Student: The target is a long-chain-fatty-acid ligase 1 (isoform X1) from Malacalcyonacea, possibly just one domain: MSSDLNLAGICGVGIRNGTLNIIGRKKSIFKLSQGEYVAPDKIENIYIKSPYVAQAFVHGDGLKSCIVGIIVPDEEILMGWATENSLSKTFNELCHNEHVKDMILKDIVARGKEAKLASFEQVKNIKLHSELFSVENGLLTPTLKSKRLTVQKRFAKELHQLLI
The starting binder is a nanobody, with both chains numbered sequentially: QVQLVESGGGLVQSGDSLRLSCTASGRTFSILSMGWYRQAPGKRRELVADIIGDSDIIYADSVKGRFTISRDNTKDTVYLQMNSLKPEDTAVYYCNALLEADDEEYWGKGTQVTVSS

Structure prediction before any mutation:
Amino acid sequence: MSSDLNLAGICGVGIRNGTLNIIGRKKSIFKLSQGEYVAPDKIENIYIKSPYVAQAFVHGDGLKSCIVGIIVPDEEILMGWATENSLSKTFNELCHNEHVKDMILKDIVARGKEAKLASFEQVKNIKLHSELFSVENGLLTPTLKSKRLTVQKRFAKELHQLLI
Amino acid sequence: QVQLVESGGGLVQSGDSLRLSCTASGRTFSILSMGWYRQAPGKRRELVADIIGDSDIIYADSVKGRFTISRDNTKDTVYLQMNSLKPEDTAVYYCNALLEADDEEYWGKGTQVTVSS
């Protein structure tokens, strides 16, 4: 069971790595205001089990007691849901719809409960984003892991608003 | 490697203004953001202001309307104009930069700002 056999591509979509990359673990773990440690990779890997979720990015701020997320929905699945619910909207319009956001939030929180996440490990709010993170847009590394600091900066206003 | 050097700190009176600057040197290609954080004794380092790209600006609520951040990309320099200073603004002010290509943050050594009542 050598961590050298870690498949970085598996880790790049919010899965992580019990594969013991010490540098990656130090960069991806943060501490909330009440002293709890959060491993965002773990939570992201749980949330992508939702059929509505293509990518998940979990964020917290050491001055806050809660965490939030950016979710890129699965376009095919969400458009199918919209048709079944008689919503004639584009994917981008659905990503700005509060009822869609609430539905997806409920679904990922349910995945977190199934995985026994603690209350402080569950996102309190999310932003839906219609563009996949990619190497081409600079949000993923070539091994398909999120560039966490870059994502935090590019979504800084949205993440700040979610943490109020 | 990138180095950040702050300047402009000092001792001032309540109500006064100060202007901080921070210049990045070394391999500074593709700086995504530059910003200012501060840390008072016994407190956590907190965001003061940040510029992401050319024009996306964030301020801490406690400084909105009093502080203005600006950036000169030709000099890889960020400025913080601090007006209507209060004793609560007393802290070491740190420059921060994120280089997009390597997804790494860089920090300056800090400059002291002290606001007496």
């Amino acid at each position: 069971m050598s961590s050298d056999l870690n498949l970085a591509g598996i880790c790049g979509v919010g899965i992580r790595n019990g594969t013991l990359n010490i540098i990656g673990r130090k960069k991806s773990i943060f501490k909330l205001s009440q002293g709890e440690y959060v491993a965002p990779d773990k939570i992201e890997n749980i949330y992508i089990k939702s059929p509505y979720v293509a990518q998940a990015f979990v964020h917290g701020d050491g001055l806050k007691s809660c965490i939030v997320g950016i979710i890129v929905p699965d376009e095919e699945i969400l458009m199918g849901w919209a048709t079944e619910n008689s919503l004639s909207k584009t994917f981008n319009e659905l990503c700005h719809n509060e009822h869609v956001k609430d539905m997806i939030l409920k679904d990922i929180v349910a995945r977190g409960k199934e995985a026994k996440l603690a209350s402080f490990e569950q996102v309190k709010n999310i932003k839906l984003h219609s563009e996949l993170f990619s190497v081409e847009n600079g949000l993923l590394t070539p091994t398909l892991k999120s560039k966490r600091l870059t994502v935090q900066k590019r979504f800084a206003k949205e993440l700040h608003q979610l943490l109020i | 490697q990138v180095q950040l050097v702050e300047s402009g700190g000092g001792l001032v009176q309540s109500g006064d203004s100060l202007r901080l600057s921070c210049t990045a040197s070394g391999r500074t290609f593709s700086i995504l953001s530059m910003g200012w954080y501060r840390q008072a004794p016994g407190k956590r380092r907190e965001l003061v202001a940040d510029i992401i790209g050319d024009s996306d600006i964030i301020y801490a609520d406690s400084v909105k309307g009093r502080f203005t951040i600006s950036r000169d990309n030709t000099k890889d320099t960020v400025y913080l104009q601090m007006n209507s200073l209060k004793p609560e603004d007393t802290a070491v002010y740190y420059c921060n930069a994120l280089l997009e290509a390597d997804d790494e943050e860089y920090w300056g050594k800090g400059t002291q700002v002290t606001v007496s009542s």
Where does it sit?

Tutor: Mainly on a helical, positively charged stretch of the target that includes L149, T150, K153, R154 and K157, plus neighbouring loops and strands. Every structure here, and every gain, loss or neutral effect, is a computational estimate rather than a measurement.

Student: Each step starts from the best design so far, the parent sequence. So, L98F/A101P in the binder's CDR3: good idea or bad idea for predicted binding?

Tutor: Bad idea; predicted binding drops sharply. L98 rests against target L149 and K153, while A101 only grazes target K147. The variant has no reliable pose. An aromatic ring might crowd the site, or proline might distort the loop.

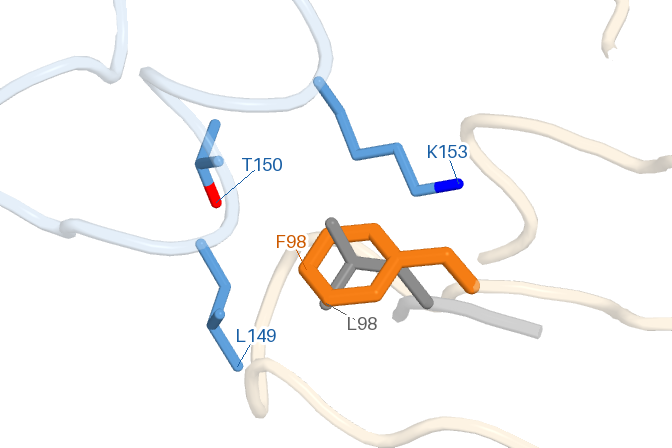
L98F near target L149, T150 and K153, with the old side chain gray, the new one orange and target residues blue. Each close-up shows one of several predicted models, with close polar atoms joined by dashes; a bond that most other predictions lack is treated as absent in the text.

Student: Does F29S/L32F, in CDR1, weaken or strengthen the modelled association?

Tutor: It weakens it greatly, leaving no dependable pose. Binder F29 makes no lasting target contact, whereas binder L32 lies against target T150. That makes the bulkier F32 the likelier cause, though the pair cannot establish it.

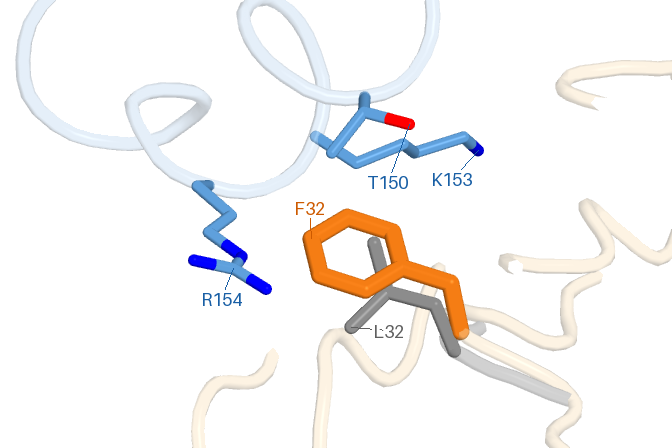
L32F laid onto the parent's pose, with target T150, K153 and R154.

Student: Is F29S/E104K something I'd regret ordering?

Tutor: No, it improves predicted binding and becomes the parent sequence. Position 29 still has no lasting contact. Binder E104 gives up a salt bridge to target K27, and the lysine only brushes target L149. However, the pose shifts, and binder E100 now nestles against target T150. The new seating may outweigh the lost bridge, but neither substitution can claim the credit alone.

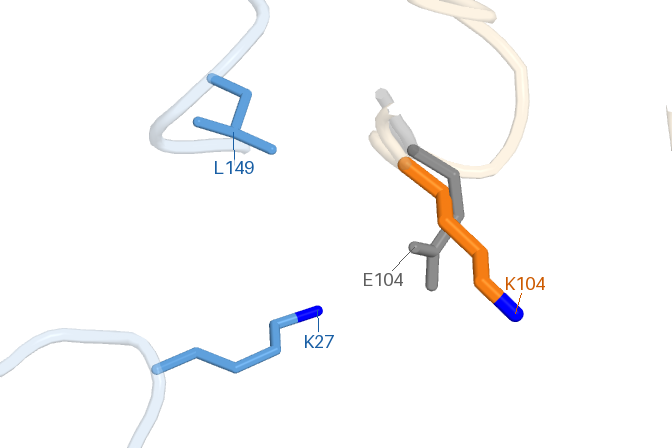
E104K with target K27 and L149.

Student: D50W/E100W: good idea or bad?

Tutor: Bad; predicted binding falls steeply, with no credible pose. Binder D50, in CDR2, forms a salt bridge with target K153. Binder E100 forms another with target R154, besides touching T150 and making a backbone hydrogen bond to K147. Tryptophans remove both charges and add bulk, probably a poor match for this basic surface.

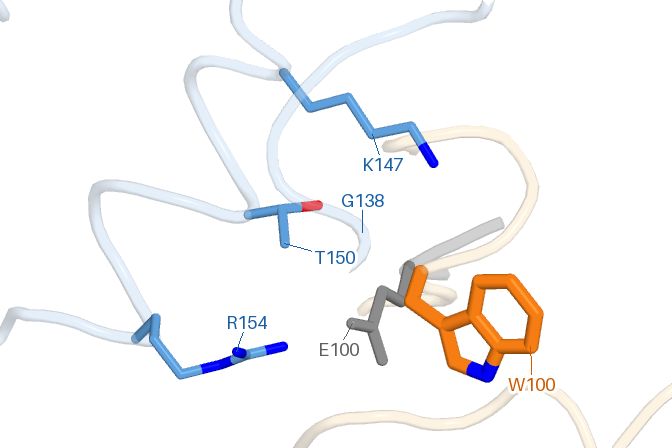
E100W with target G138, K147, T150 and R154.

Student: Does I52Q/E100D weaken or strengthen the association?

Tutor: It is predicted to weaken it severely, and no clear pose emerges. Binder I52 offers a nonpolar surface to target K153, which glutamine would make polar. Aspartate keeps the charge at 100 but is one carbon shorter, so it may fall short of target R154. Either could matter.

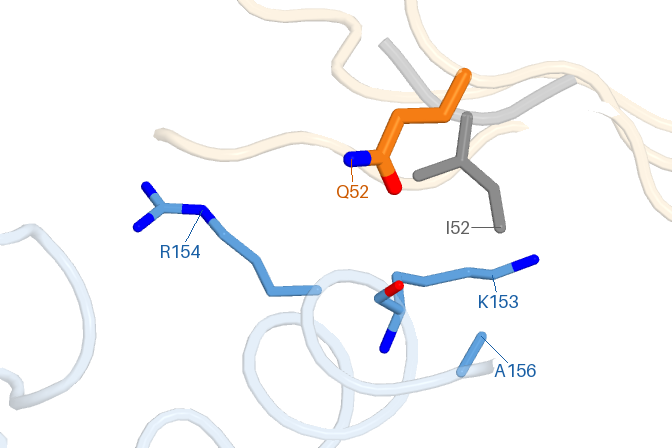
I52Q laid onto the parent's pose, with target K153, R154 and A156.

Student: Would I regret ordering L98I/D103E?

Tutor: Probably; predicted binding gets much worse, without a trustworthy pose. Binder D103 lies against target K147 and L149 and hydrogen-bonds to the backbone of R148, L149 and T150, with a further bond to T150. Such a network depends on exact geometry, which a longer glutamate could upset. Isoleucine also reshapes the side chain facing target L149 and K153, so the cause is unresolved.

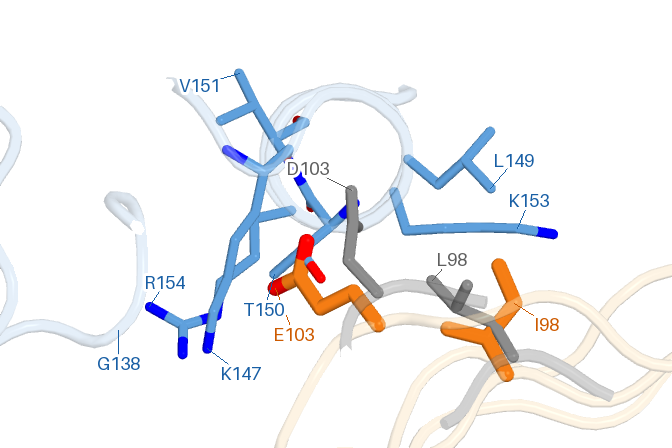
D103E/L98I laid onto the parent's pose, with target residues including K147, L149, T150 and K153.

Student: L98M/A101L: good idea or bad?

Tutor: Bad; modelled binding drops heavily and the pose becomes uncertain. Methionine puts a longer, more flexible chain against target L149 and K153, and leucine adds bulk where alanine just skims target K147. Space may be limited at either spot.

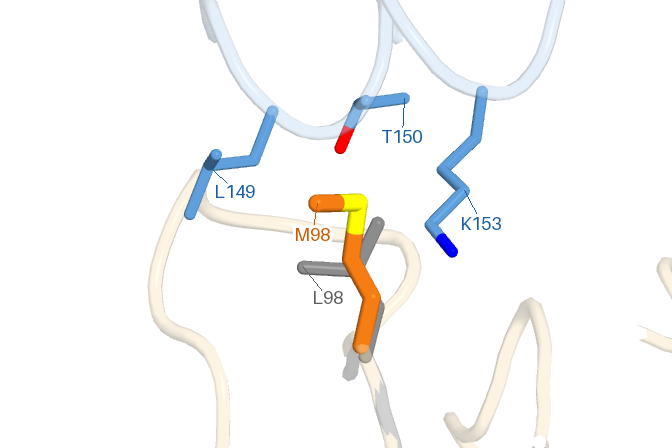
L98M laid onto the parent's pose, with target L149, T150 and K153.

Student: Does S55D/I58L, in CDR2, weaken or strengthen the association?

Tutor: Neither, by prediction, so the parent sequence stays. Position 55 has no persistent contact as serine or aspartate. Binder L58 keeps isoleucine's contact with target A156 and also reaches H160, with no apparent benefit. This edge of the interface seems tolerant.

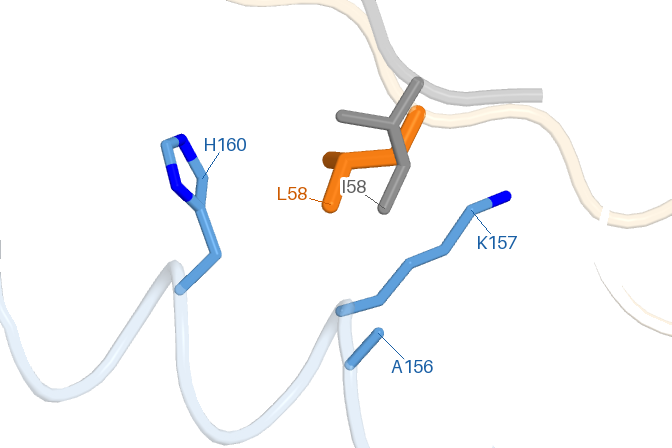
I58L with target A156, K157 and H160.

Student: Is S33E/D50E an order I'd regret?

Tutor: Probably; predicted binding is far worse, with no settled pose. Binder S33 touches target K153, and binder D50 pairs with its charge. More negative charge beside a lysine sounds attractive, but two longer acids may crowd the space and repel each other.

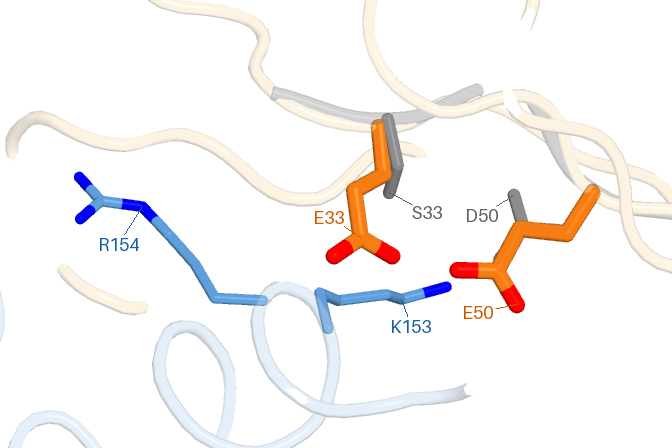
S33E/D50E laid onto the parent's pose, with target K153 and R154.

Student: L32I/K104R: good idea or bad?

Tutor: Bad; predicted binding drops a long way. Binder I32 still meets target T150, and R104 skims target L149 just as lysine does. Elsewhere, binder E100 loses its contact with T150. That suggests a disturbed fit, but the contacts hardly explain so large a loss.

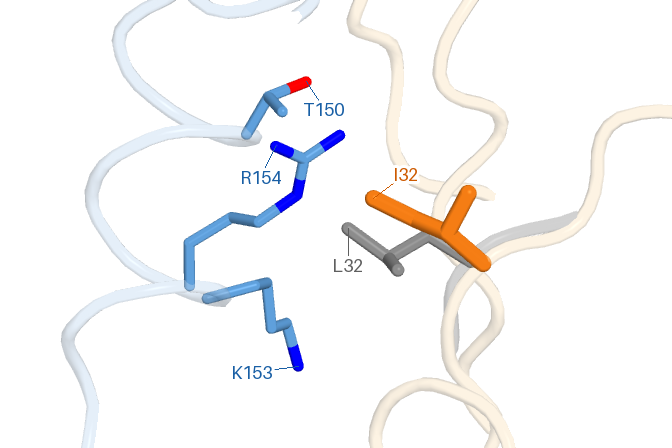
L32I with target T150, K153 and R154.

Student: Does L98V/L99D weaken or strengthen the association?

Tutor: It strengthens it in the predictions and becomes the parent sequence. Binder V98 keeps the contacts with target L149 and K153, position 99 remains without a steady partner, and binder L32 now reaches K153 too. Smaller valine may let the surfaces settle closer, or D99 may complement the site's positive charge from a distance. The pair doesn't separate those explanations.

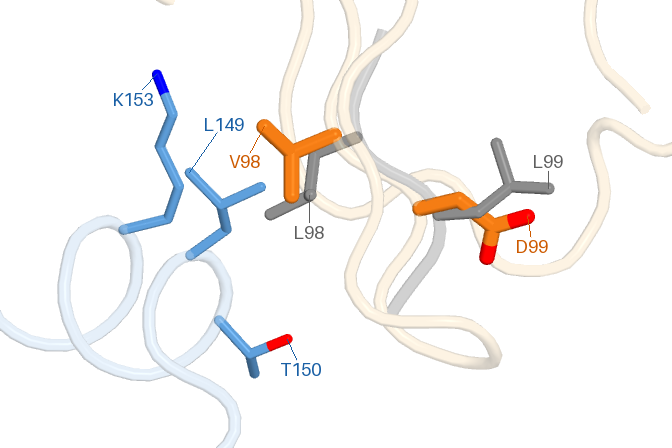
L98V/L99D with target L149, T150 and K153.

Student: Would I regret ordering L32F by itself?

Tutor: Probably; predicted binding gets worse. Binder F32 retains leucine's contacts with target T150 and K153 and adds R154. Touching more residues need not mean fitting better, and the rigid ring presumably suits this space less well than leucine.

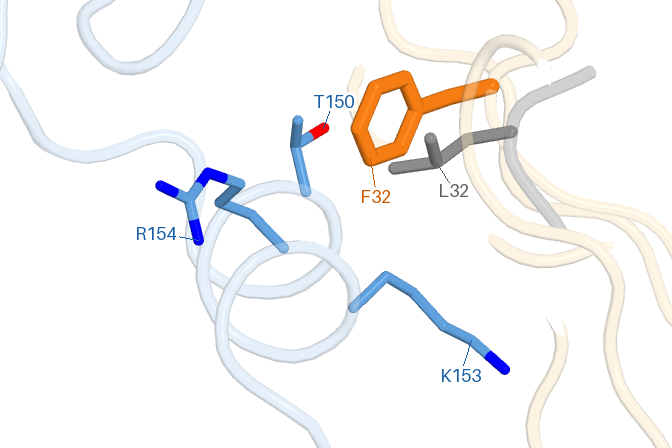
L32F with target T150, K153 and R154.

Student: S33T on the binder: good idea or bad?

Tutor: Bad; predicted binding plunges, and no reliable pose remains. Serine sits against target K153, and threonine adds only a methyl group. Since this substitution comes alone, it suggests very little spare room, which would also fit the earlier result with glutamate here.

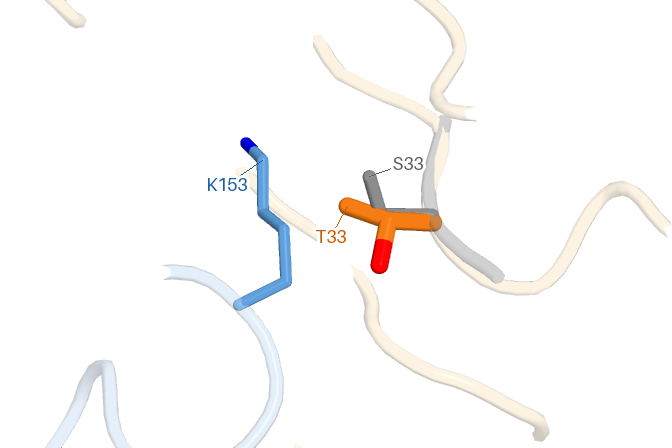
S33T laid onto the parent's pose, with target K153.

Student: Does L32Y/D56S weaken or strengthen the association?

Tutor: It weakens the predicted association. Like phenylalanine, binder Y32 touches target T150, K153 and R154, and here binder E100 loses its salt bridge to R154. The ring may interfere with that pairing. Position 56 only grazes target K157 before and after, but losing its negative charge could contribute.

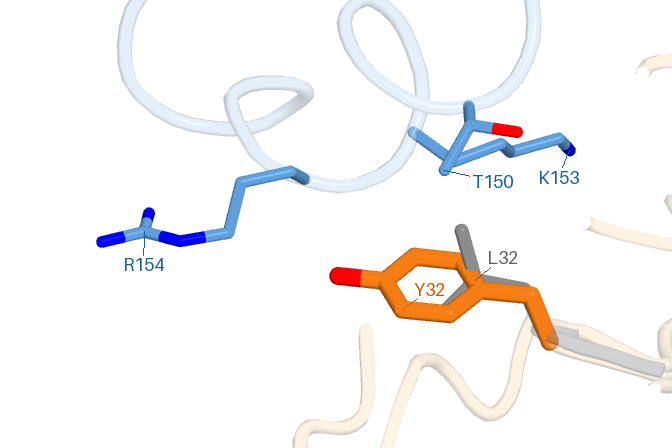
L32Y with target T150, K153 and R154, the old binder laid onto the new pose.

Student: Is D102E something I'd regret ordering?

Tutor: No, it improves predicted binding and is carried into the parent sequence. Neither acid at this CDR3 position holds a steady target contact, so the contacts don't explain the gain. An effect on loop shape is possible.

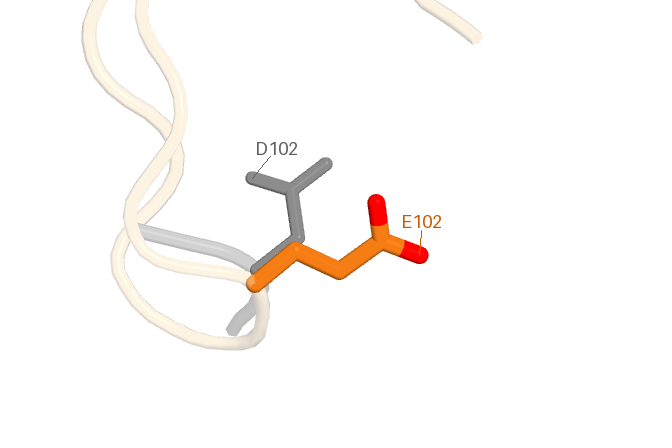
D102E, with no target residue close enough to be drawn.

Student: D50N: good idea or bad?

Tutor: Bad; predicted binding drops sharply. Asparagine is about the size of aspartate but neutral, and the salt bridge to target K153 dwindles to a glancing touch. Binder R44 also loses its hydrogen bond to the backbone of target K31. With size nearly unchanged, the charge looks essential. The earlier glutamate variant hints that length matters too, though it came with S33E.

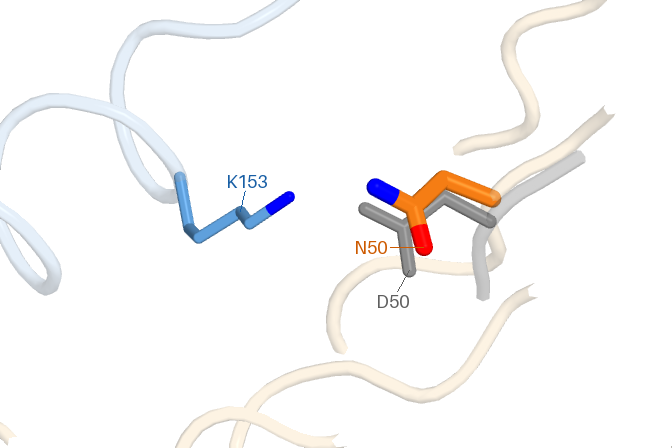
D50N with target K153.

Student: Which design comes out best overall?

Tutor: The one carrying F29S/L98V/L99D/D102E/E104K, which has a confidently modelled interface and is predicted to bind far better than the start: QVQLVESGGGLVQSGDSLRLSCTASGRTSSILSMGWYRQAPGKRRELVADIIGDSDIIYADSVKGRFTISRDNTKDTVYLQMNSLKPEDTAVYYCNAVDEAEDKEYWGKGTQVTVSS

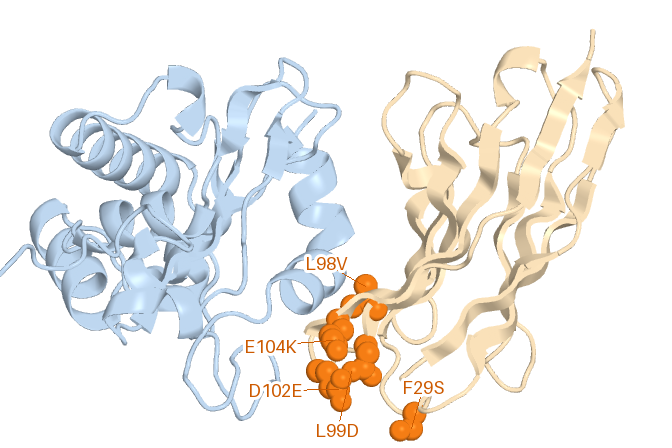
The whole final complex, with the target pale blue, the binder pale orange and side chains that differ from the start as orange spheres.

Student: What does this target want from a binder?

Tutor: The predictions favor a close fit around target K153. Binder D50 supplies a short acid, Y37 a hydrogen bond, and L32, S33, I52 and V98 the surrounding surface. The single substitutions support aspartate at 50, small serine at 33 and leucine over an aromatic ring at 32.

In CDR3, they favor keeping E100 to reach target R154 and D103 to hydrogen-bond along target R148 to T150, although those positions only change in pairs. A compact nonpolar residue at 98 suits target L149, which binder E105 also touches. Further out, binder R44 hydrogen-bonds to the backbone of target K31, L32 and G62, while binder D56 and I58 meet target K157.

Avoid neutralizing D50, adding bulk around target K153, or assuming that a conservative swap is harmless there. The predicted gains come with a smaller side chain at 98 and with substitutions at 29, 99, 102 and 104, which end up with little or no direct target contact.